The target was an OmpR/PhoB-type domain-containing protein from Bacillales.

Target sequence: MRRHHSSQSLENKIHIGEITILPESREVIVNNDHSVLLTPKEYDVFFLLAKHPQKAFERSDLLDKVWGYDFEGDARTVDQHIKNIREKLKKSGCTFNPIKTVWGLGYQIQRNSYER

Starting nanobody (VHH), numbered sequentially along the chain: EVQLVESGGGLVQPGGSLRLSCAASGFTFSLYSMAWFRQAPGKEREFVAESTRGRSPNYGASVVGRFTMSRDDSKNTVYLQMNSLRAEDTAVYYCAARKLFSWDDKIDYWGQGTLVTVSS

Predicted complex (target, then binder):
Amino acid sequence: MRRHHSSQSLENKIHIGEITILPESREVIVNNDHSVLLTPKEYDVFFLLAKHPQKAFERSDLLDKVWGYDFEGDARTVDQHIKNIREKLKKSGCTFNPIKTVWGLGYQIQRNSYER
Amino acid sequence: EVQLVESGGGLVQPGGSLRLSCAASGFTFSLYSMAWFRQAPGKEREFVAESTRGRSPNYGASVVGRFTMSRDDSKNTVYLQMNSLRAEDTAVYYCAARKLFSWDDKIDYWGQGTLVTVSS
């Protein structure tokens, strides 16, 4: 296995309830147990949302930041990636949808109460 | 059983203000996000605002900067403060509730609506 051990001295883990994001290895794990196989773009979308949990991202903003300003596809590309992320998390045993649709705008991370 | 009851609609001149209220009952308020939608005659229902406990409200582009949504968890009630009203804001305004974290991410309950008319 060519992957380095991802647990050494990493400070940037992100926790969203049952979900853990490991940025250095680009891994998403559910229940500390099930690795979720996201494509590179799916990971980039999810990670961007997770880094800014208080921000509702416009679909165009996600498209520009993940695919670049000169990408010729449309914002439905973002919607399809969000759909795929949700399906993969659900199949991996996640018990809640961590990505909220913000009507007329785009997407935002939602958490079960942070303090509970 | 579940009820969402809107109030505060009426006739107002352009540039004026109105405050809408929505009293909710029949579900655990903290497990739902609350939202306002509106529907003008002949148009599709349009998102206006959404409030989720512990997060800043989100607003539709046509109302951002003019409308302010708030919630009072002790009264199971949400409010929509509408300032700088325009003729385009004329619509029936609906309160809505969405269960948090559902995978289908759809509105579960709708109110019956309150009419807002902006006319000179």

All structures and effects on binding described here were computed predictions, not measurements.

## Variant 1: positions 50 and 101

Replacing E with R at position 50 and F with I at position 101 had a strongly negative predicted effect relative to the starting design, which served as the reference. In CDR2, binder E50 had formed a salt bridge with target K100. In CDR3, F101 had rested against target F96, Q110, R111 and N112 and shared a backbone hydrogen bond with N97. The variant could not be placed reliably on the target. Repulsion between arginine and target K100 was a plausible cause, though the replacements were not separated.

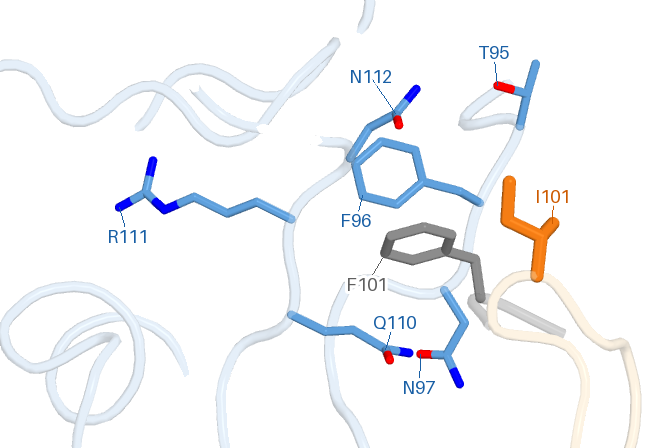
F to I at position 101, overlaid on the reference pose, with the old side chain gray, the new one orange and target residues including F96, N97 and Q110 blue. The close-ups each come from a single predicted structure, whose polar contacts are dashed; some don't hold up in repeat predictions, and the text doesn't count them.

## Variant 2: position 30

S to R at position 30 left predicted binding about the same. Neither side chain at this CDR1 position kept a steady contact with the target. The salt bridge from binder E50 to target K100 disappeared, suggesting that it was not indispensable.

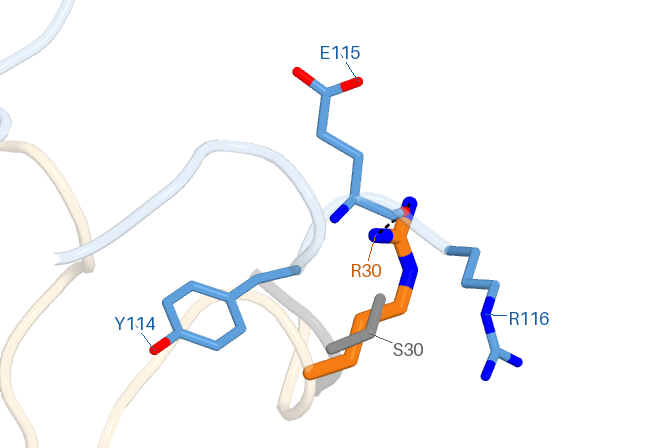
S to R at position 30, with target Y114, E115 and R116.

## Variant 3: position 101

With F to S at position 101, the nanobody was about as likely to bind as the reference, by the model. Serine gave up the phenylalanine's contacts and touched target Y114 instead. Framework residue F47 gained contact with target G104, while binder D105 lost its hydrogen bond to the backbone of target T101. An aromatic ring at position 101 thus appeared optional.

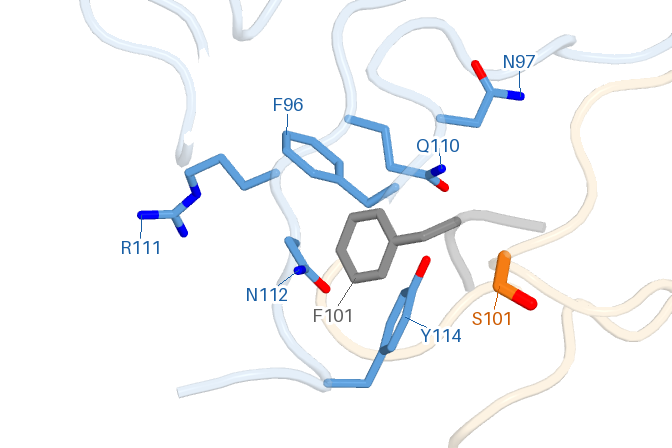
F to S at position 101, with target F96, Q110 and Y114.

## Variant 4: position 105

D to H at position 105 made binding far less likely, by the model. This CDR3 aspartate had formed a salt bridge with target R86 and hydrogen bonds to both the side chain and backbone of target T101. Histidine, bulkier and mostly uncharged, probably could not reproduce that arrangement, and no dependable complex emerged.

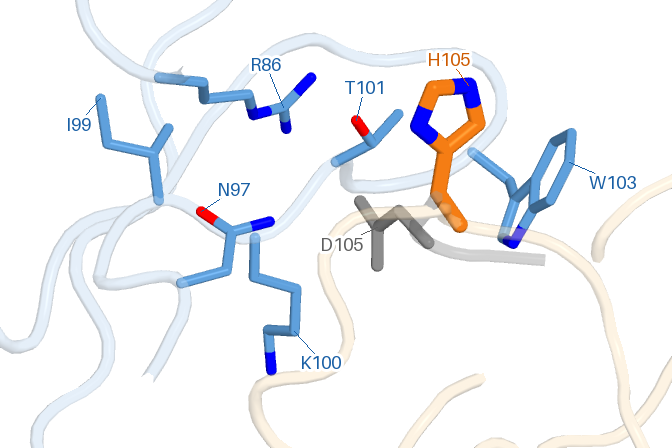
D to H at position 105, with target R86, T101 and W103.

## Variant 5: positions 55 and 101

The predicted effect of R to T at position 55 with F to V at position 101 was negative. From CDR2, R55 had hydrogen-bonded to the backbone of target P53 and I109, whereas the shorter threonine made no lasting contact. Valine traded the F101 contacts for target Y114. The binder shifted, losing the E50 salt bridge and the bond from D105 to the target backbone. Since serine had been tolerated at position 101, losing the arginine was the likelier cause.

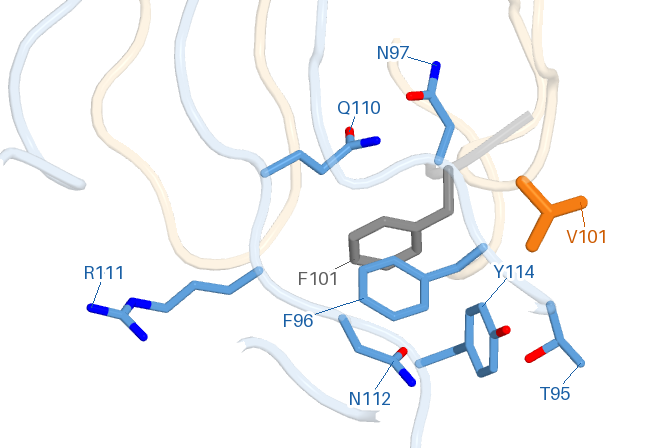
F to V at position 101, with target F96, N97 and Y114.

## Variant 6: positions 52, 102, 103 and 105

This variant combined T to K at position 52, S to N at position 102, W to Y at position 103 and D to L at position 105, and its predicted effect was strongly negative. No reliable pose was found. Binder T52 had hydrogen-bonded to target K100, and S102 had made a backbone hydrogen bond with target N97. Binder W103 had nestled among target R86, L89, K90, C94, F96, N97 and P98. A lysine facing a lysine, a smaller ring in that pocket and the missing acid at position 105 could each have contributed.

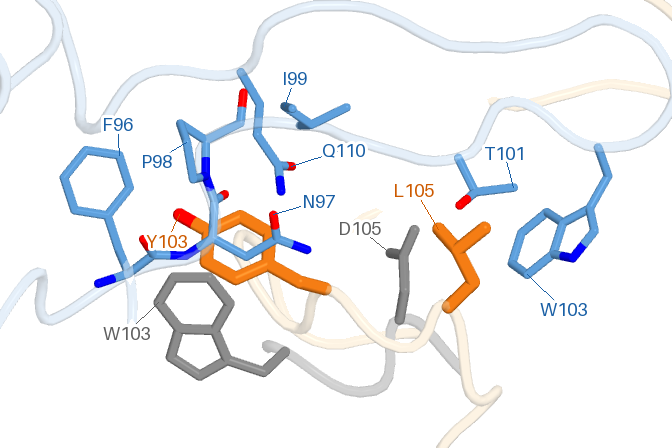
W to Y at position 103 and D to L at position 105, overlaid on the reference pose, with target F96, P98 and T101.

## Variant 7: position 50

On its own, E to K at position 50 left the nanobody much less likely to bind, by the model. The acid that had paired with target K100 became a base, and the complex lost any well-defined arrangement. Variant 2 had shed that salt bridge without a predicted cost, so the harm probably came from introducing a long, positive side chain beside target K100.

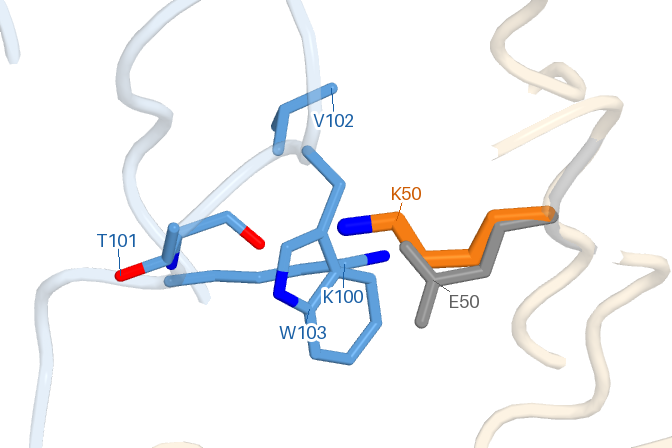
E to K at position 50, overlaid on the reference pose, with target K100 and V102.

## Variant 8: positions 98 and 105

Pairing R to D at position 98 with D to H at position 105 had a roughly neutral predicted effect. In CDR3, R98 had touched target W103 and hydrogen-bonded to the backbone of target T101, but its charge lay close to target K100. Aspartate turned that encounter into a salt bridge, while binder E50 lost its own. H105 hydrogen-bonded to target R86 and leaned on target R86 and W103. Because the histidine alone had been so damaging in the model, the replacement at position 98 evidently compensated, probably by exchanging repulsion for attraction.

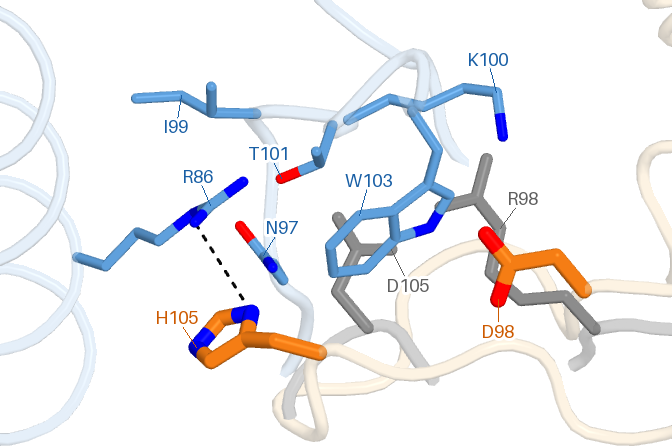
R to D at position 98 and D to H at position 105, with target R86, K100 and W103.

## Variant 9: positions 54, 100, 101 and 105

G to P at position 54, L to I at position 100, F to W at position 101 and D to E at position 105 together made little difference to predicted binding. Position 54 in CDR2 still had no steady contact. Binder L100 had only grazed target Q110, and isoleucine made a backbone hydrogen bond with it. Tryptophan retained only the contacts with target F96 and N97, while binder F47, T52 and N58 gained interactions. Glutamate preserved the bonds to target R86 and T101, suggesting that either acid could serve there.

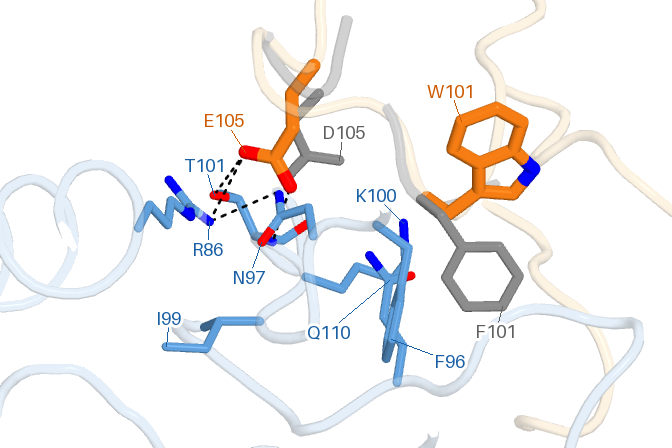
F to W at position 101 and D to E at position 105, with target R86, F96 and T101.

## Variant 10: positions 58 and 101

By the model, binding was about equally likely after N to H at position 58 and F to N at position 101. In CDR2, histidine kept the contact with target V102 and added a hydrogen bond to the backbone of target W103. Asparagine at position 101 touched only target F96. The gain and loss may have cancelled, or both may have mattered little.

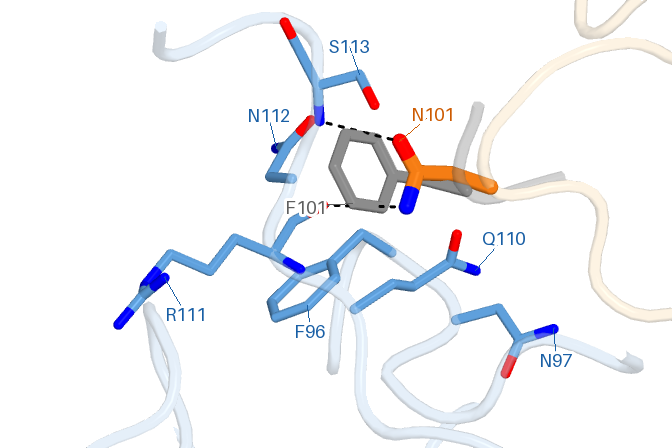
F to N at position 101, with target F96, N97 and Q110.

## Variant 11: positions 50, 98, 101 and 107

E to D at position 50, R to L at position 98, F to P at position 101 and I to V at position 107 produced a large negative predicted effect. Without a trustworthy pose, the cause stayed uncertain. Proline lacks an amide hydrogen and restricts the chain, so it may have disturbed the CDR3 backbone beside target N97. The shorter acid may also have reached target K100 less easily, while binder I107 in CDR3 had only brushed target W103.

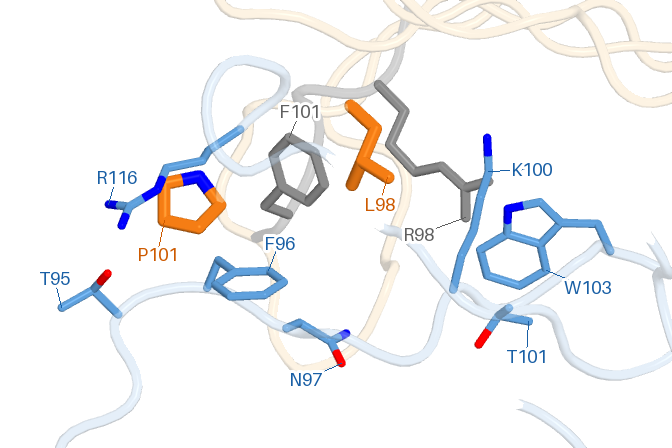
R to L at position 98 and F to P at position 101, with target F96, N97 and K100.

## Variant 12: positions 50, 55, 98 and 103

A variant carrying E to Y at position 50, R to W at position 55, R to F at position 98 and W to N at position 103 was far less likely to bind, by the model. It had no convincing placement. Small, polar asparagine probably left the pocket around target L89, F96 and P98 poorly filled, although the new rings near target K100 could also have crowded the interface.

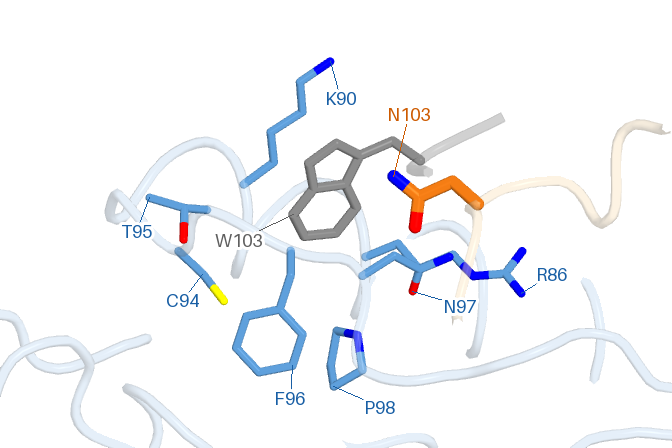
W to N at position 103, overlaid on the reference pose, with target R86, K90, F96 and P98.

## Variant 13: positions 98, 101, 102 and 105

For R to K at position 98, F to V at position 101, S to T at position 102 and D to S at position 105, the predicted effect was strongly negative. These CDR3 replacements yielded no reliable complex. As in variant 4, the acid facing target R86 was removed while a positive charge remained near target K100, which offered one possible explanation.

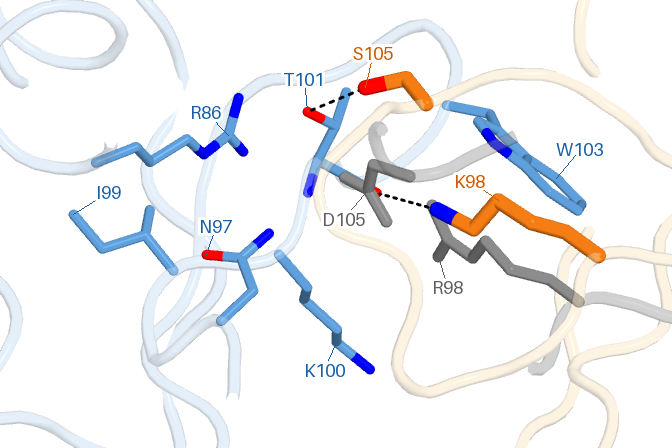
R to K at position 98 and D to S at position 105, with target R86, K100 and T101.

## Variant 14: positions 52, 55, 98 and 102

T to E at position 52, R to W at position 55, R to Q at position 98 and S to D at position 102 together had a positive predicted effect, and this variant became the reference. E52 formed a salt bridge with target K100 where threonine had offered a hydrogen bond. Q98 kept the bond to the backbone of target T101 without arginine's charge. W55 exchanged hydrogen bonds for packing against target P53, Q54 and R111, and D102 retained the backbone bond with target N97. Binder F47 moved its contacts from target W103 to V102, G104 and L105.

A better charge match around target K100 was a reasonable explanation, but no single replacement could be credited.

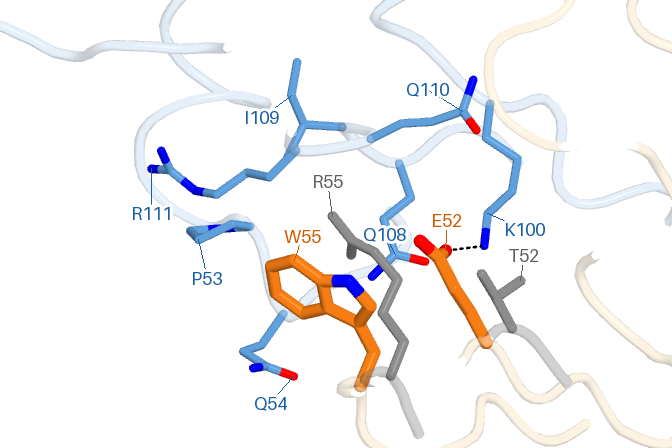
T to E at position 52 and R to W at position 55, with target P53, Q54, K100 and R111.

## Variant 15: positions 55 and 102

W to R at position 55 with D to I at position 102 made binding more likely, by the model, and both were carried into the reference. The restored arginine again hydrogen-bonded to the backbone of target P53 and I109 and lay against Q108, despite sitting near target K100. Isoleucine kept the backbone bond with target N97, as serine and aspartate had. The changed contacts pointed toward position 55, though a contribution from isoleucine could not be excluded.

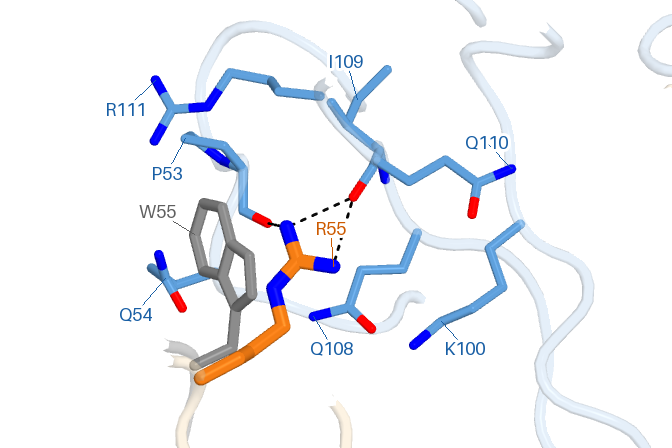
W to R at position 55, with target P53, K100, Q108 and I109.

## Variant 16: positions 55 and 98

R to L at position 55 with Q to R at position 98 made binding much less likely, by the model. Leucine, whose side chain cannot donate hydrogen bonds, touched only target Q54. R98 kept the bond to target T101 and contacted target W103, but brought positive charge back beside K100. Binder F47 and E50 lost some packing, while N58 gained contact with target V102. Either replacement could have been responsible.

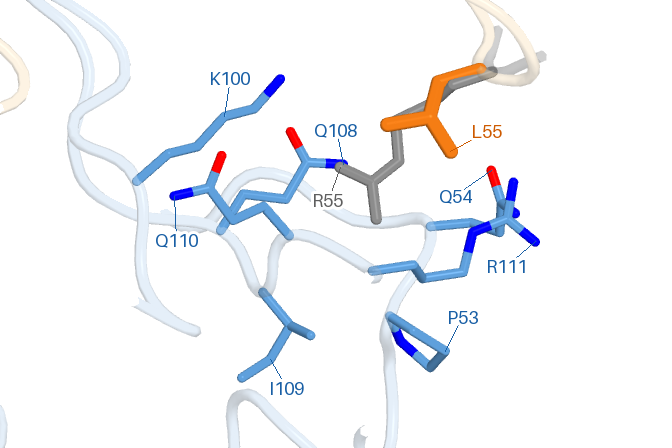
R to L at position 55, with target P53, Q54 and I109.

## Variant 17: position 101

The predicted effect of F to L at position 101 was positive, making this variant the reference. Leucine preserved the packing against target F96, Q110, R111 and N112 and the backbone bonds with N97 and Q110. Binder R55 gained a hydrogen bond to target Q54. Leucine may have fitted this surface more comfortably than a rigid ring, but the nearly identical contacts did not clearly explain the gain.

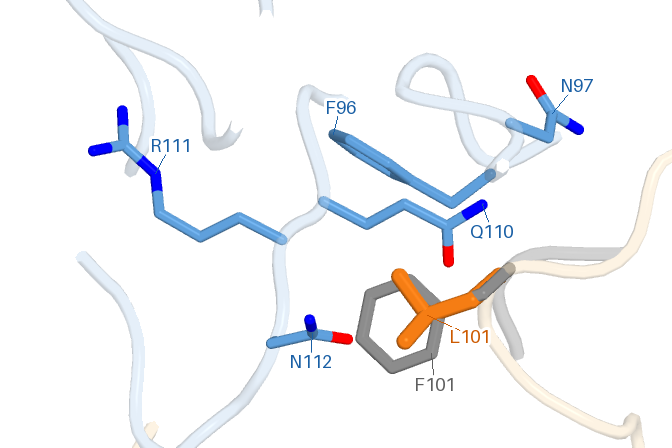
F to L at position 101, with target F96, N97, Q110, R111 and N112.

## Variant 18: positions 55, 101, 105 and 107

Combining R to N at position 55, L to T at position 101, D to E at position 105 and I to D at position 107 had a large negative predicted effect. The binder's placement became uncertain. Asparagine lacked arginine's reach, threonine offered less nonpolar surface, and aspartate put a charge where I107 had rested against target W103. Glutamate at position 105 was the weakest suspect, having kept its contacts in variant 9.

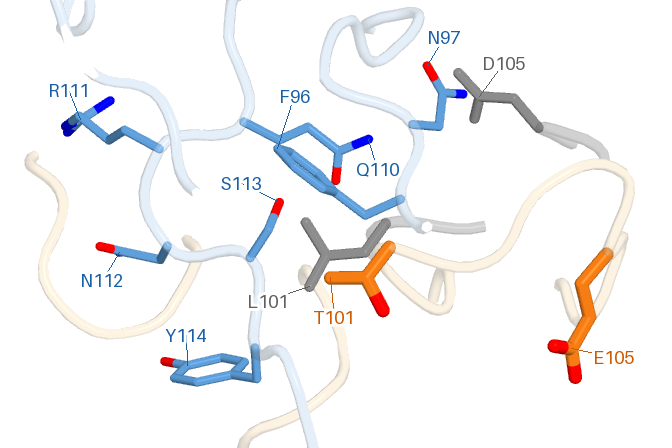
L to T at position 101 and D to E at position 105, with target F96, N97 and Q110.

## Variant 19: positions 53, 55, 98 and 101

After R to K at position 53, R to G at position 55, Q to Y at position 98 and L to A at position 101, the model rated binding far less likely. It gave no dependable pose. Binder R53 in CDR2 had only skimmed target S113, so the other replacements seemed more consequential. Glycine removed the side chain that bonded to target P53, Q54 and I109, tyrosine added bulk near target T101, and alanine offered little to target F96.

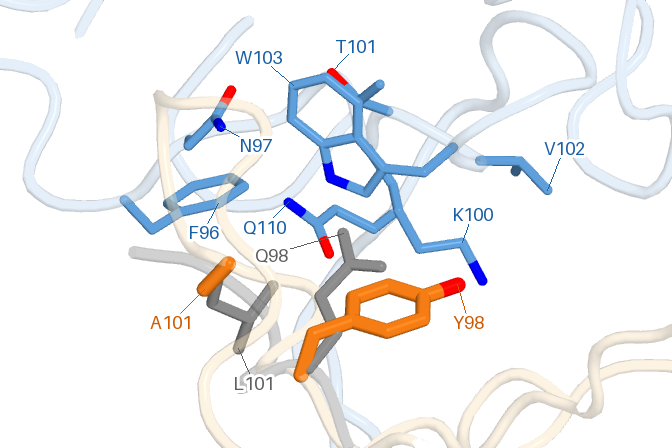
Q to Y at position 98 and L to A at position 101, overlaid on the reference pose, with target F96, K100 and T101.

## The final design and what the predictions favored

Variant 17 was the best design, far more likely to bind than the starting nanobody, by the model. It carried T to E at position 52, R to Q at position 98, F to L at position 101 and S to I at position 102.

Final sequence: EVQLVESGGGLVQPGGSLRLSCAASGFTFSLYSMAWFRQAPGKEREFVAESERGRSPNYGASVVGRFTMSRDDSKNTVYLQMNSLRAEDTAVYYCAAQKLLIWDDKIDYWGQGTLVTVSS

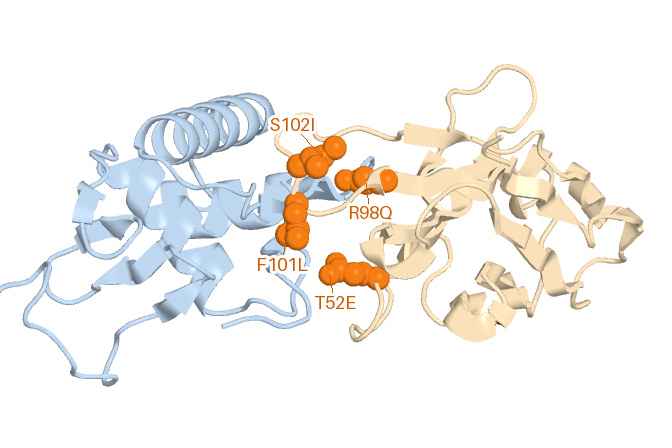
The whole final complex, with the target pale blue, the binder pale orange and the side chains that differ from the start as orange spheres.

The predictions favored a binder that met target K100 with acids at positions 50 and 52, and placed a neutral glutamine at position 98 to bond with the backbone of target T101. They also favored an acid at position 105 for target R86 and T101. Positive charge had a place at position 55, where arginine reached target P53, Q54 and I109.

For packing, the favored design kept binder W103 in the pocket around target L89, F96 and P98, although that tryptophan was never replaced alone. Binder F37, F47 and I107 gathered around the target's own W103. Position 101 tolerated varied side chains but did best with leucine, and it joined position 102 in holding target N97 through the backbone.

The clearest things to avoid were a positive residue at position 50 and loss of the acid at position 105 while position 98 stayed positive. Shorter side chains at position 55 and smaller ones at position 103 were also disfavored, though only ever seen alongside other replacements.